# Minibinder substitutions against ribonuclease P protein component 3

The target is ribonuclease P protein component 3 from Halorubrum lacusprofundi.

Target sequence: MYEAVHAHPDGDATVARHAATAERYGYEGIVVRTREALDPASKSSEHADEATALRDEYGIDVVDAVEIDADNATSASGAVGNYRSDRTVVCVVGGDDGLNRFAVEEPRVDVLVRPMGGGDFNHVLAKAARDNGVHVEFDLGPLFRATGGKRVRALADLRKLREIVTYYDTPHVVSANPRSHLDLRAPREVVAAAEAVGFDAEWVREGLRAWGEIATRNRERRSEAFIEPGVRRGRYEEDG

Starting binder: GKQPLYDFSDMMYEEGLATKEEVAEYKEFIDEKDPDTLNVDKEMEIFQILYEMFKKLKAEKANQ

Here is the predicted structure of the unmutated complex.
Amino acid sequence: MYEAVHAHPDGDATVARHAATAERYGYEGIVVRTREALDPASKSSEHADEATALRDEYGIDVVDAVEIDADNATSASGAVGNYRSDRTVVCVVGGDDGLNRFAVEEPRVDVLVRPMGGGDFNHVLAKAARDNGVHVEFDLGPLFRATGGKRVRALADLRKLREIVTYYDTPHVVSANPRSHLDLRAPREVVAAAEAVGFDAEWVREGLRAWGEIATRNRERRSEAFIEPGVRRGRYEEDG
Amino acid sequence: GKQPLYDFSDMMYEEGLATKEEVAEYKEFIDEKDPDTLNVDKEMEIFQILYEMFKKLKAEKANQ
């Protein structure tokens, strides 16, 4: 199971601190949402690969990523174009109707993060996400760290999002959205809290695994492109 | 009306599941609701779910 973290300068802890805490809690890896916190995996300076050094030191996977927080769909599209070739995981921040629609209609986006923040997420978007292979994030952070009306709204939004996503079998990820190592929770604690508010425990575990599955898939695609463009290495070139 | 939601927020404080500051934030949220469109039963369901979650989390911390 993986967690997707905000690291310095965007977050409040270093990648190293996140990795150490995540390993202690039994995570198999972290996805570093903060572009500036980690060099891309495709960087030509192989000996300077920060992610490999962190994996060796902390004994868990460390995945380079980006979380695109754009003002509008045009800016988001440009940013996806700039980062898709360099970043293992590409996330787009939603919460706006235009950004939600852009993200779920763009197959180069891996994850639509925080879709409920101020935009409407509906059955049309859930079908588009499914059809394009875009994962929808369930952000549990506000259940743990917000209070009062913000927590009430967050739970209501998560319940609505659950009904829509499960109806269409939309791909999903789960995160506590940690901004520091102090915001990290062990996988069993994340599952227990989500189960208490009505999520299926195995469905939540699938959402915690999905971060690593996205990373693995995207690394394989990059490796196939290097070996022989236009011919897949391995099993079938066609799936019937 | 809104009175059942205010009473539930106060009960959360009395049970040690919310601070006084948190109860004030819950009451501010309730104050903002339009009484003509408020579905009290739906809001009570949300409050009840949050209550059960915090009871579970509090019990887990007590077992550490």
């Amino acid at each position: 199971m993986y967690e997707a973290v905000h690291a310095h300068p965007d977050g409040d802890a270093t990648v190293a601190r996140h990795a150490a805490t995540a390993e202690r809690y039994g995570y198999e890896g972290i996805v570093v949402r903060t572009r500036e916190a980690l060099d891309p995996a495709s960087k030509s300076s192989e000996h300077a690969d920060e992610a490999t050094a962190l994996r060796d030191e902390y004994g868990i996977d460390v995945v380079d990523a980006v979380e695109i927080d754009a003002d509008n769909a045009t800016s988001a599209s440009g940013a996806v174009g700039n980062y898709r070739s360099d970043r293992t995981v590409v996330c787009v921040v939603g919460g706006d109707d235009g950004l939600n629609r852009f993200a779920v209609e763009e197959p180069r986006v891996d994850v639509l993060v925080r879709p409920m923040g101020g935009g409407d997420f509906n059955h049309v978007l859930a079908k588009a996400a499914r059809d394009n292979g875009v994962h929808v994030e369930f952000d549990l952070g506000p259940l743990f760290r917000a209070t009062g009306g913000k927590r009430v709204r967050a739970l209501a939004d998560l319940r609505k999002l659950r009904e829509i996503v499960t109806y269409y079998d939309t791909p999903h990820v789960v995160s506590a959205n940690p901004r520091s190592h102090l915001d990290l929770r062990a996988p069993r604690e994340v599952v227990a809290a989500a189960e208490a508010v009505g999520f299926d425990a195995e469905w939540v575990r699938e959402g915690l695994r999905a971060w690593g599955e996205i990373a693995t898939r995207n690394r394989e695609r990059r490796s196939e492109a290097f070996i022989e463009p236009g011919v897949r290495r391995g099993r079938y070139e066609e799936d019937g | 009306g809104k009175q059942p939601l205010y009473d539930f927020s106060d009960m959360m404080y009395e049970e040690g599941l919310a601070t006084k500051e948190e109860v004030a934030e819950y009451k501010e949220f309730i104050d903002e609701k339009d009484p003509d469109t408020l579905n009290v039963d739906k809001e009570m369901e949300i409050f009840q779910i949050l209550y059960e979650m915090f009871k579970k989390l509090k019990a887990e911390k007590a077992n550490q």

All structures and changes in binding here come from computation, not experiment.

## Helix 3, positions 53 to 57

The first mutant, K56→V in the binder's helix 3, ranks far above the starting design. Valine lies against the target's A192 and A196, as lysine did, and a small nonpolar side chain probably suits these alanines better than a long, charged one. The gain comes although the binder's E22 loses its salt bridge to the target's R151. This mutant becomes the reference, the best design so far, on which the next is built.

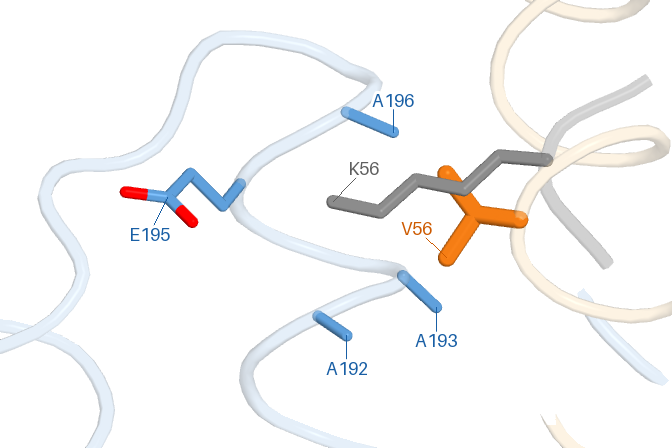
K56→V near target A192 and A196, with the old side chain gray, the new one orange and target residues blue. Throughout, dashed lines are the polar contacts of just the one model drawn; the discussion ignores those that don't recur across predictions.

M53→L/L57→D is a far poorer predicted binder than the reference. Methionine touched the target's L143, A193 and V197, whereas leucine reaches only V197. D57 trades packing on target F144, E189 and A193 for a salt bridge to R151, and the binder shifts. Lost packing may explain the drop, but neither substitution can be blamed alone.

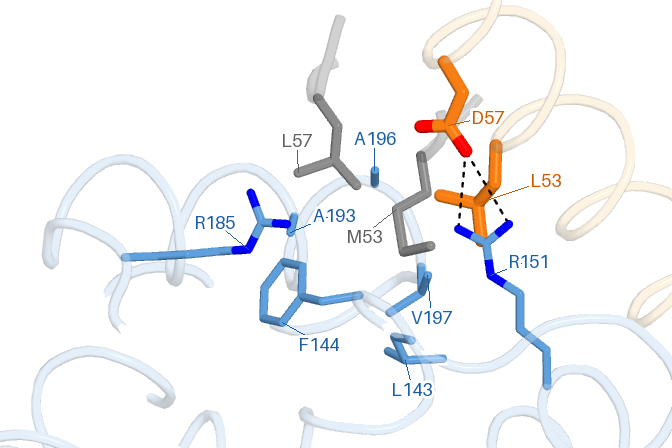
M53→L/L57→D with target L143, F144, R151, A193 and V197.

F54→N scores about level with the reference and is not kept. The ring that rested on the target's R151 gives way to an amide that hydrogen-bonds to it, and the binder again shifts. One kind of contact seems to compensate for the other.

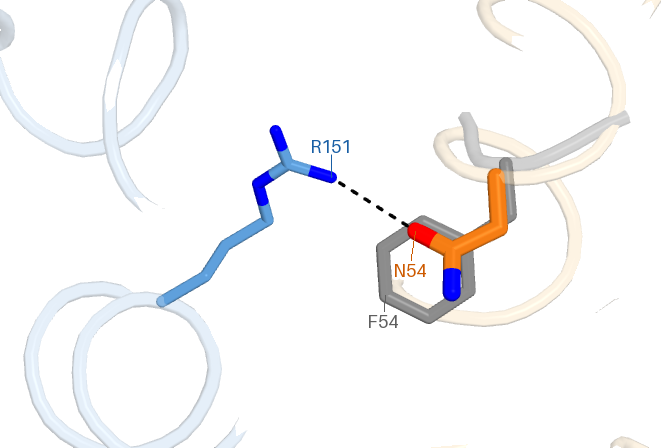
F54→N beside target R151, with the old binder overlaid on the new pose.

The combination M53→L/F54→N ranks higher and becomes the reference. N54 hydrogen-bonds to the target's R151, while L53 gives up methionine's contact with target A193 and settles among L143, R151, L155 and V197. Since F54→N alone makes little difference, leucine appears to help when asparagine is its neighbour.

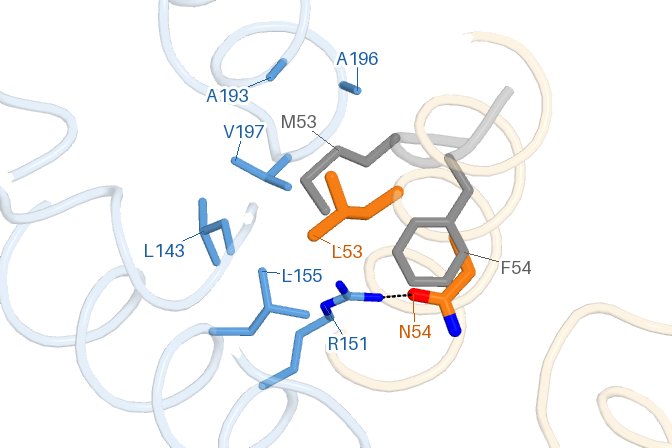
M53→L/F54→N with target L143, R151, L155 and V197.

L53→E scores far below this new reference. The binder can no longer be placed reliably, so its new contacts are unknown. A likely cause is the cost of burying a carboxylate in the largely nonpolar site that leucine occupied.

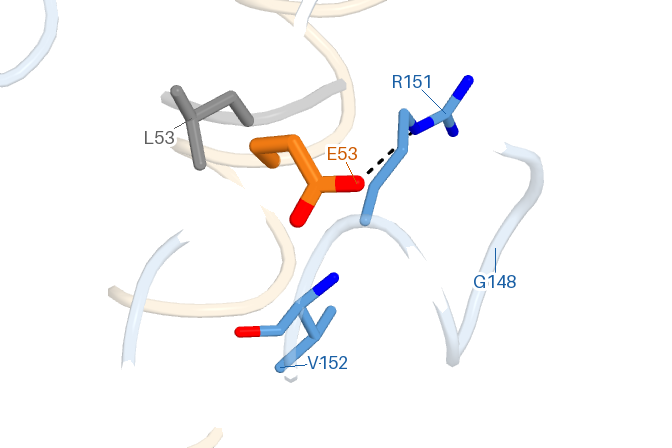
L53→E with target G148, R151 and V152, the old binder overlaid on the new pose.

I46→T/N54→F, both in helix 3, is far inferior by the score. Isoleucine packed against the target's A156, but the smaller threonine only grazes V152 and L155. The restored F54 leans on target R151 without asparagine's hydrogen bond, and the binder's E22 loses its hold on target G148. Either substitution could be responsible.

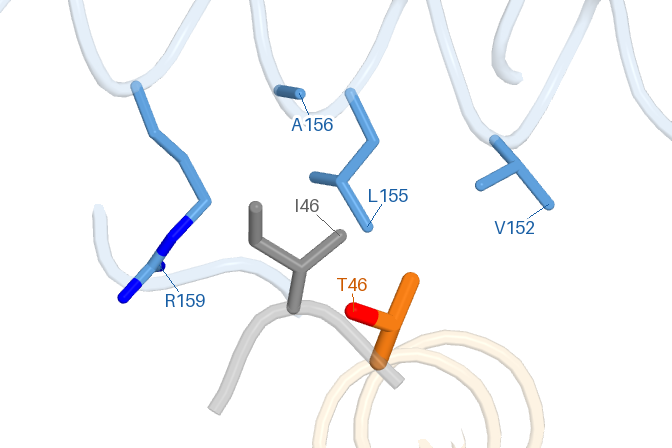
I46→T with target V152, L155, A156 and R159.

With L53→I, the design ranks much lower. Isoleucine keeps the target's L155 and V197 but misses L143 and R151. The two side chains are equal in size and both nonpolar, so shape is the probable cause: isoleucine branches closer to the backbone.

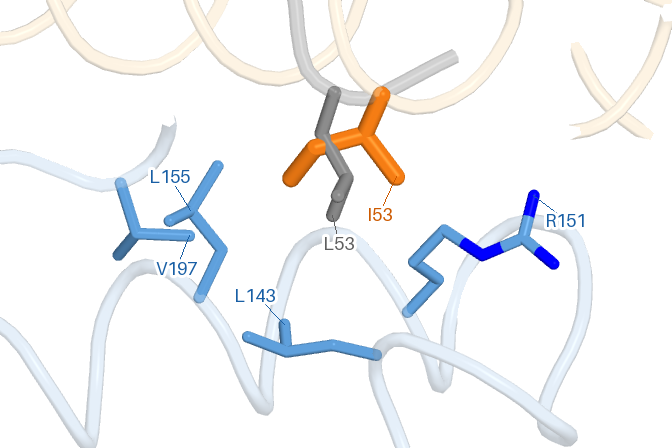
L53→I with target L143, R151, L155 and V197.

## Helix 2 and the adjoining face of helix 3

E25→T/L53→I also falls far below the reference. E25, in the binder's helix 2, lay against the target's loop residue G148 and hydrogen-bonded to the backbone of G149. The mutant has no dependable placement. Because L53→I is already costly alone, this says little about threonine.

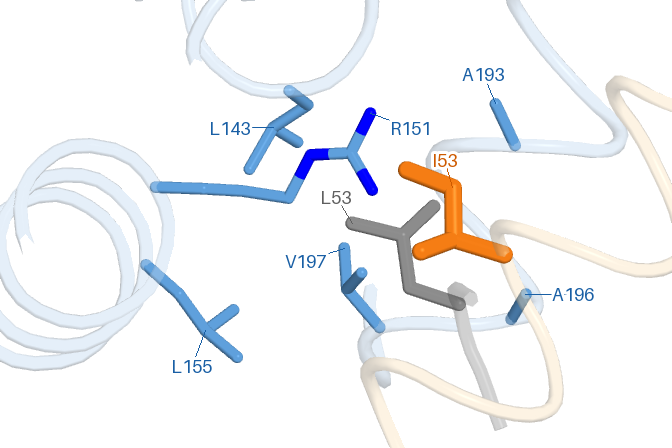
L53→I in the double mutant, with target L143, R151, L155 and V197.

E22→F/E45→Q gives a much poorer predicted binder. In the reference, E22 of helix 2 hydrogen-bonds to the backbone of target G148, and E45 of helix 3 forms a salt bridge with target R159. Phenylalanine's side chain cannot make that hydrogen bond and glutamine lacks the charge. Either loss may matter, but the modelled complex is too uncertain to tell.

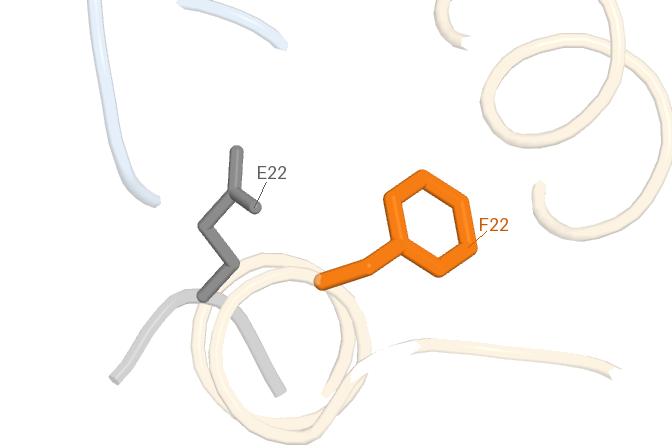
E22→F, with the old binder overlaid on the new pose and no target residue near enough to draw.

K42→Q/L50→W, both in helix 3, ranks far lower. K42 only brushed the target's R159, whereas L50 nestled against R151, V152 and L155. No reliable binding arrangement emerges. Tryptophan may be too bulky for leucine's place, although it is not tested alone.

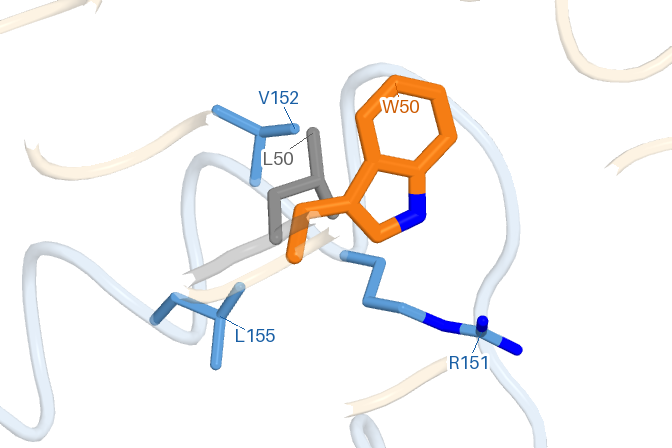
L50→W with target R151, V152 and L155.

E25→Q/L53→F scores below the reference. Q25 preserves glutamate's contacts with target G148 and G149. F53 keeps the target's L143, R151 and V197 and adds F144 and A193, but loses L155. This suggests that fit at position 53 matters more than reach, though the charge removed at 25 could also contribute.

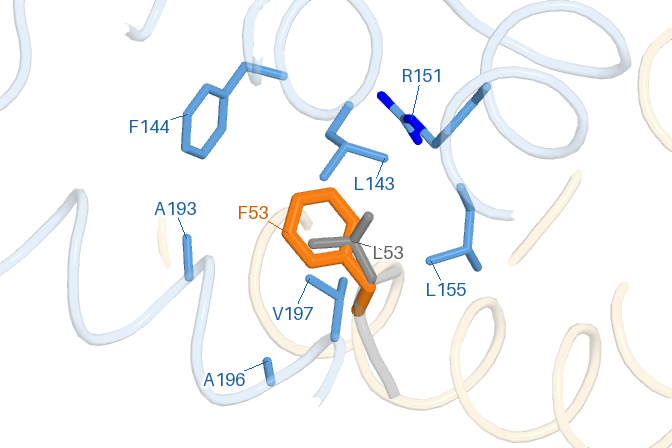
L53→F with target L143, F144, R151, L155, A193 and V197.

By the score, E22→H/N54→Q is far inferior. It replaces the binder's hydrogen-bond partners for the target's G148 backbone and R151, and the mutant cannot be positioned with confidence. This pair alone does not separate the two effects.

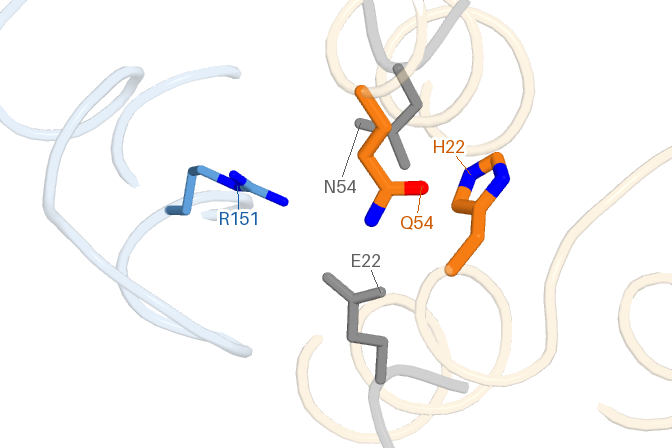
E22→H/N54→Q with target R151, the old binder overlaid on the new pose.

## Around the target's arginines

I46→Q/N54→Q ranks about even with the reference, which stays. Q46 retains the packing on target A156 and adds a hydrogen bond to its backbone. Q54 hardly reaches target R151, but the binder's E22 and Y26 now make polar contacts with that arginine. Since N54→Q is tolerated here, suspicion for the previous drop falls on E22→H.

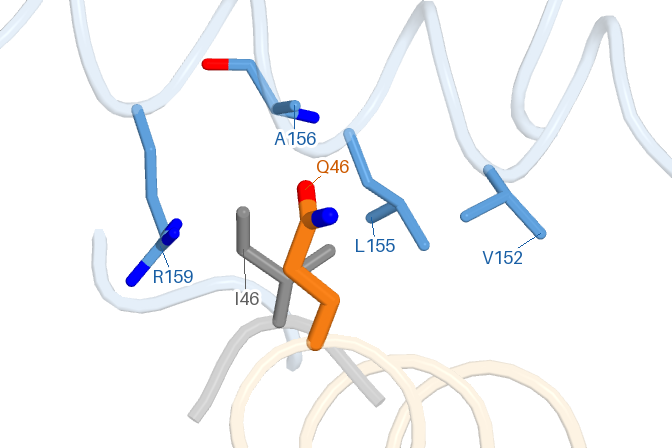
I46→Q with target V152, L155, A156 and R159.

K42→Q/L57→Q leaves the ranking essentially unchanged and is not carried forward. Q42 engages the target's R159 more closely than lysine did, with packing and a backbone hydrogen bond. Q57 exchanges leucine's contact with target F144 for a hydrogen bond to R151. Meanwhile the binder's L53 leaves target L143 and R151, so gains and losses may cancel.

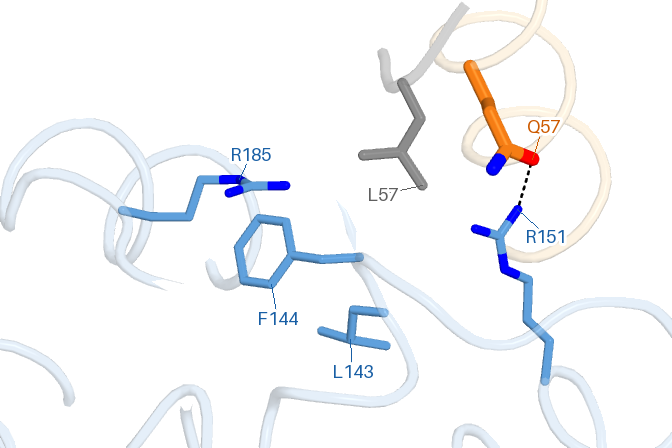
L57→Q with target L143, F144, R151 and R185.

K42→E/L57→D is a better predicted binder and becomes the reference. D57 gives up the target's F144 for a salt bridge to R151. E42 makes no lasting contact, though replacing a positive charge near target R159 with a negative one may help at a distance. Neither substitution is isolated. L57→D also appeared in a far poorer mutant that had F54, so its value may depend on its surroundings.

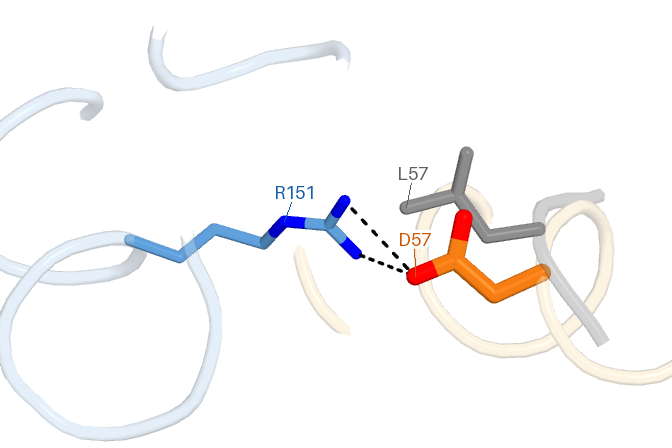
L57→D beside target R151, with the old binder overlaid on the new pose.

N54→Q alone scores on a par with the new reference and is not kept. Both amides hydrogen-bond to the target's R151, so the site seems to accommodate the extra methylene.

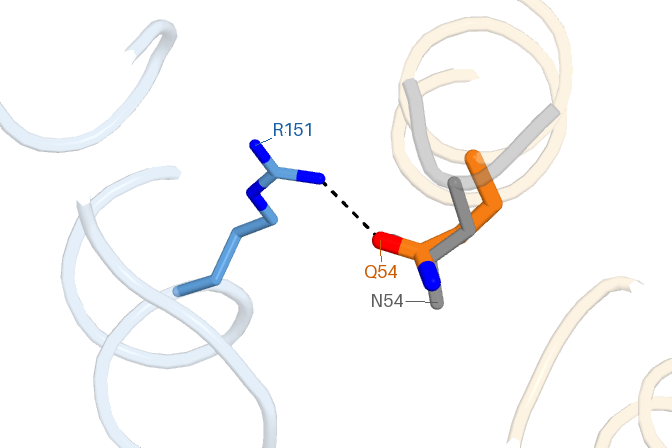
N54→Q beside target R151.

F29→W, in helix 2, ranks about the same, and the reference keeps phenylalanine. Either aromatic side chain covers the target's V152, R153 and A156. The larger ring finds no new partner, and the binder's F47 loses touch with target V152.

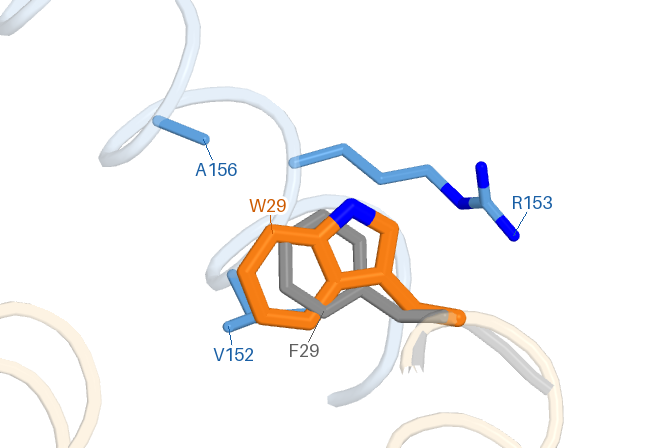
F29→W with target V152, R153 and A156.

## The interface as a whole

The best design overall carries K42→E/M53→L/F54→N/K56→V/L57→D. It ranks far above the start, and its interface is predicted with confidence.

Final binder: GKQPLYDFSDMMYEEGLATKEEVAEYKEFIDEKDPDTLNVDEEMEIFQILYELNKVDKAEKANQ

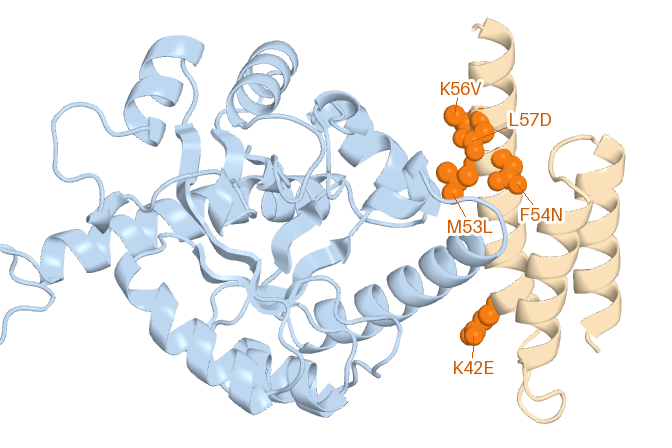
The final complex, with the target pale blue, the binder pale orange and side chains that differ from the start as orange spheres.

The predictions favor a nonpolar core on the binder's helix 3, where F47, I49, L50 and L53 together cover the target's R151, V152, L155 and V197. The clearest preferences are leucine at 53 and valine over lysine at 56. Helix 2 adds aromatic packing on target V152 through Y26 and either phenylalanine or tryptophan at 29.

Around that core, they favor polar partners for the target's arginines: an amide at binder position 54 and aspartate at 57 for R151, E32 for R153, and E45 for R159, with E42 carried alongside D57. The binder's E22 and E25 meet the target at G148 and G149.

The substitutions most clearly disfavored are glutamate and isoleucine at 53. Phenylalanine at 53, tryptophan at 50, threonine at 46, a ring at 22 and loss of the charge at 45 also call for caution, though each appears only in a poorer predicted binder that carries a second substitution.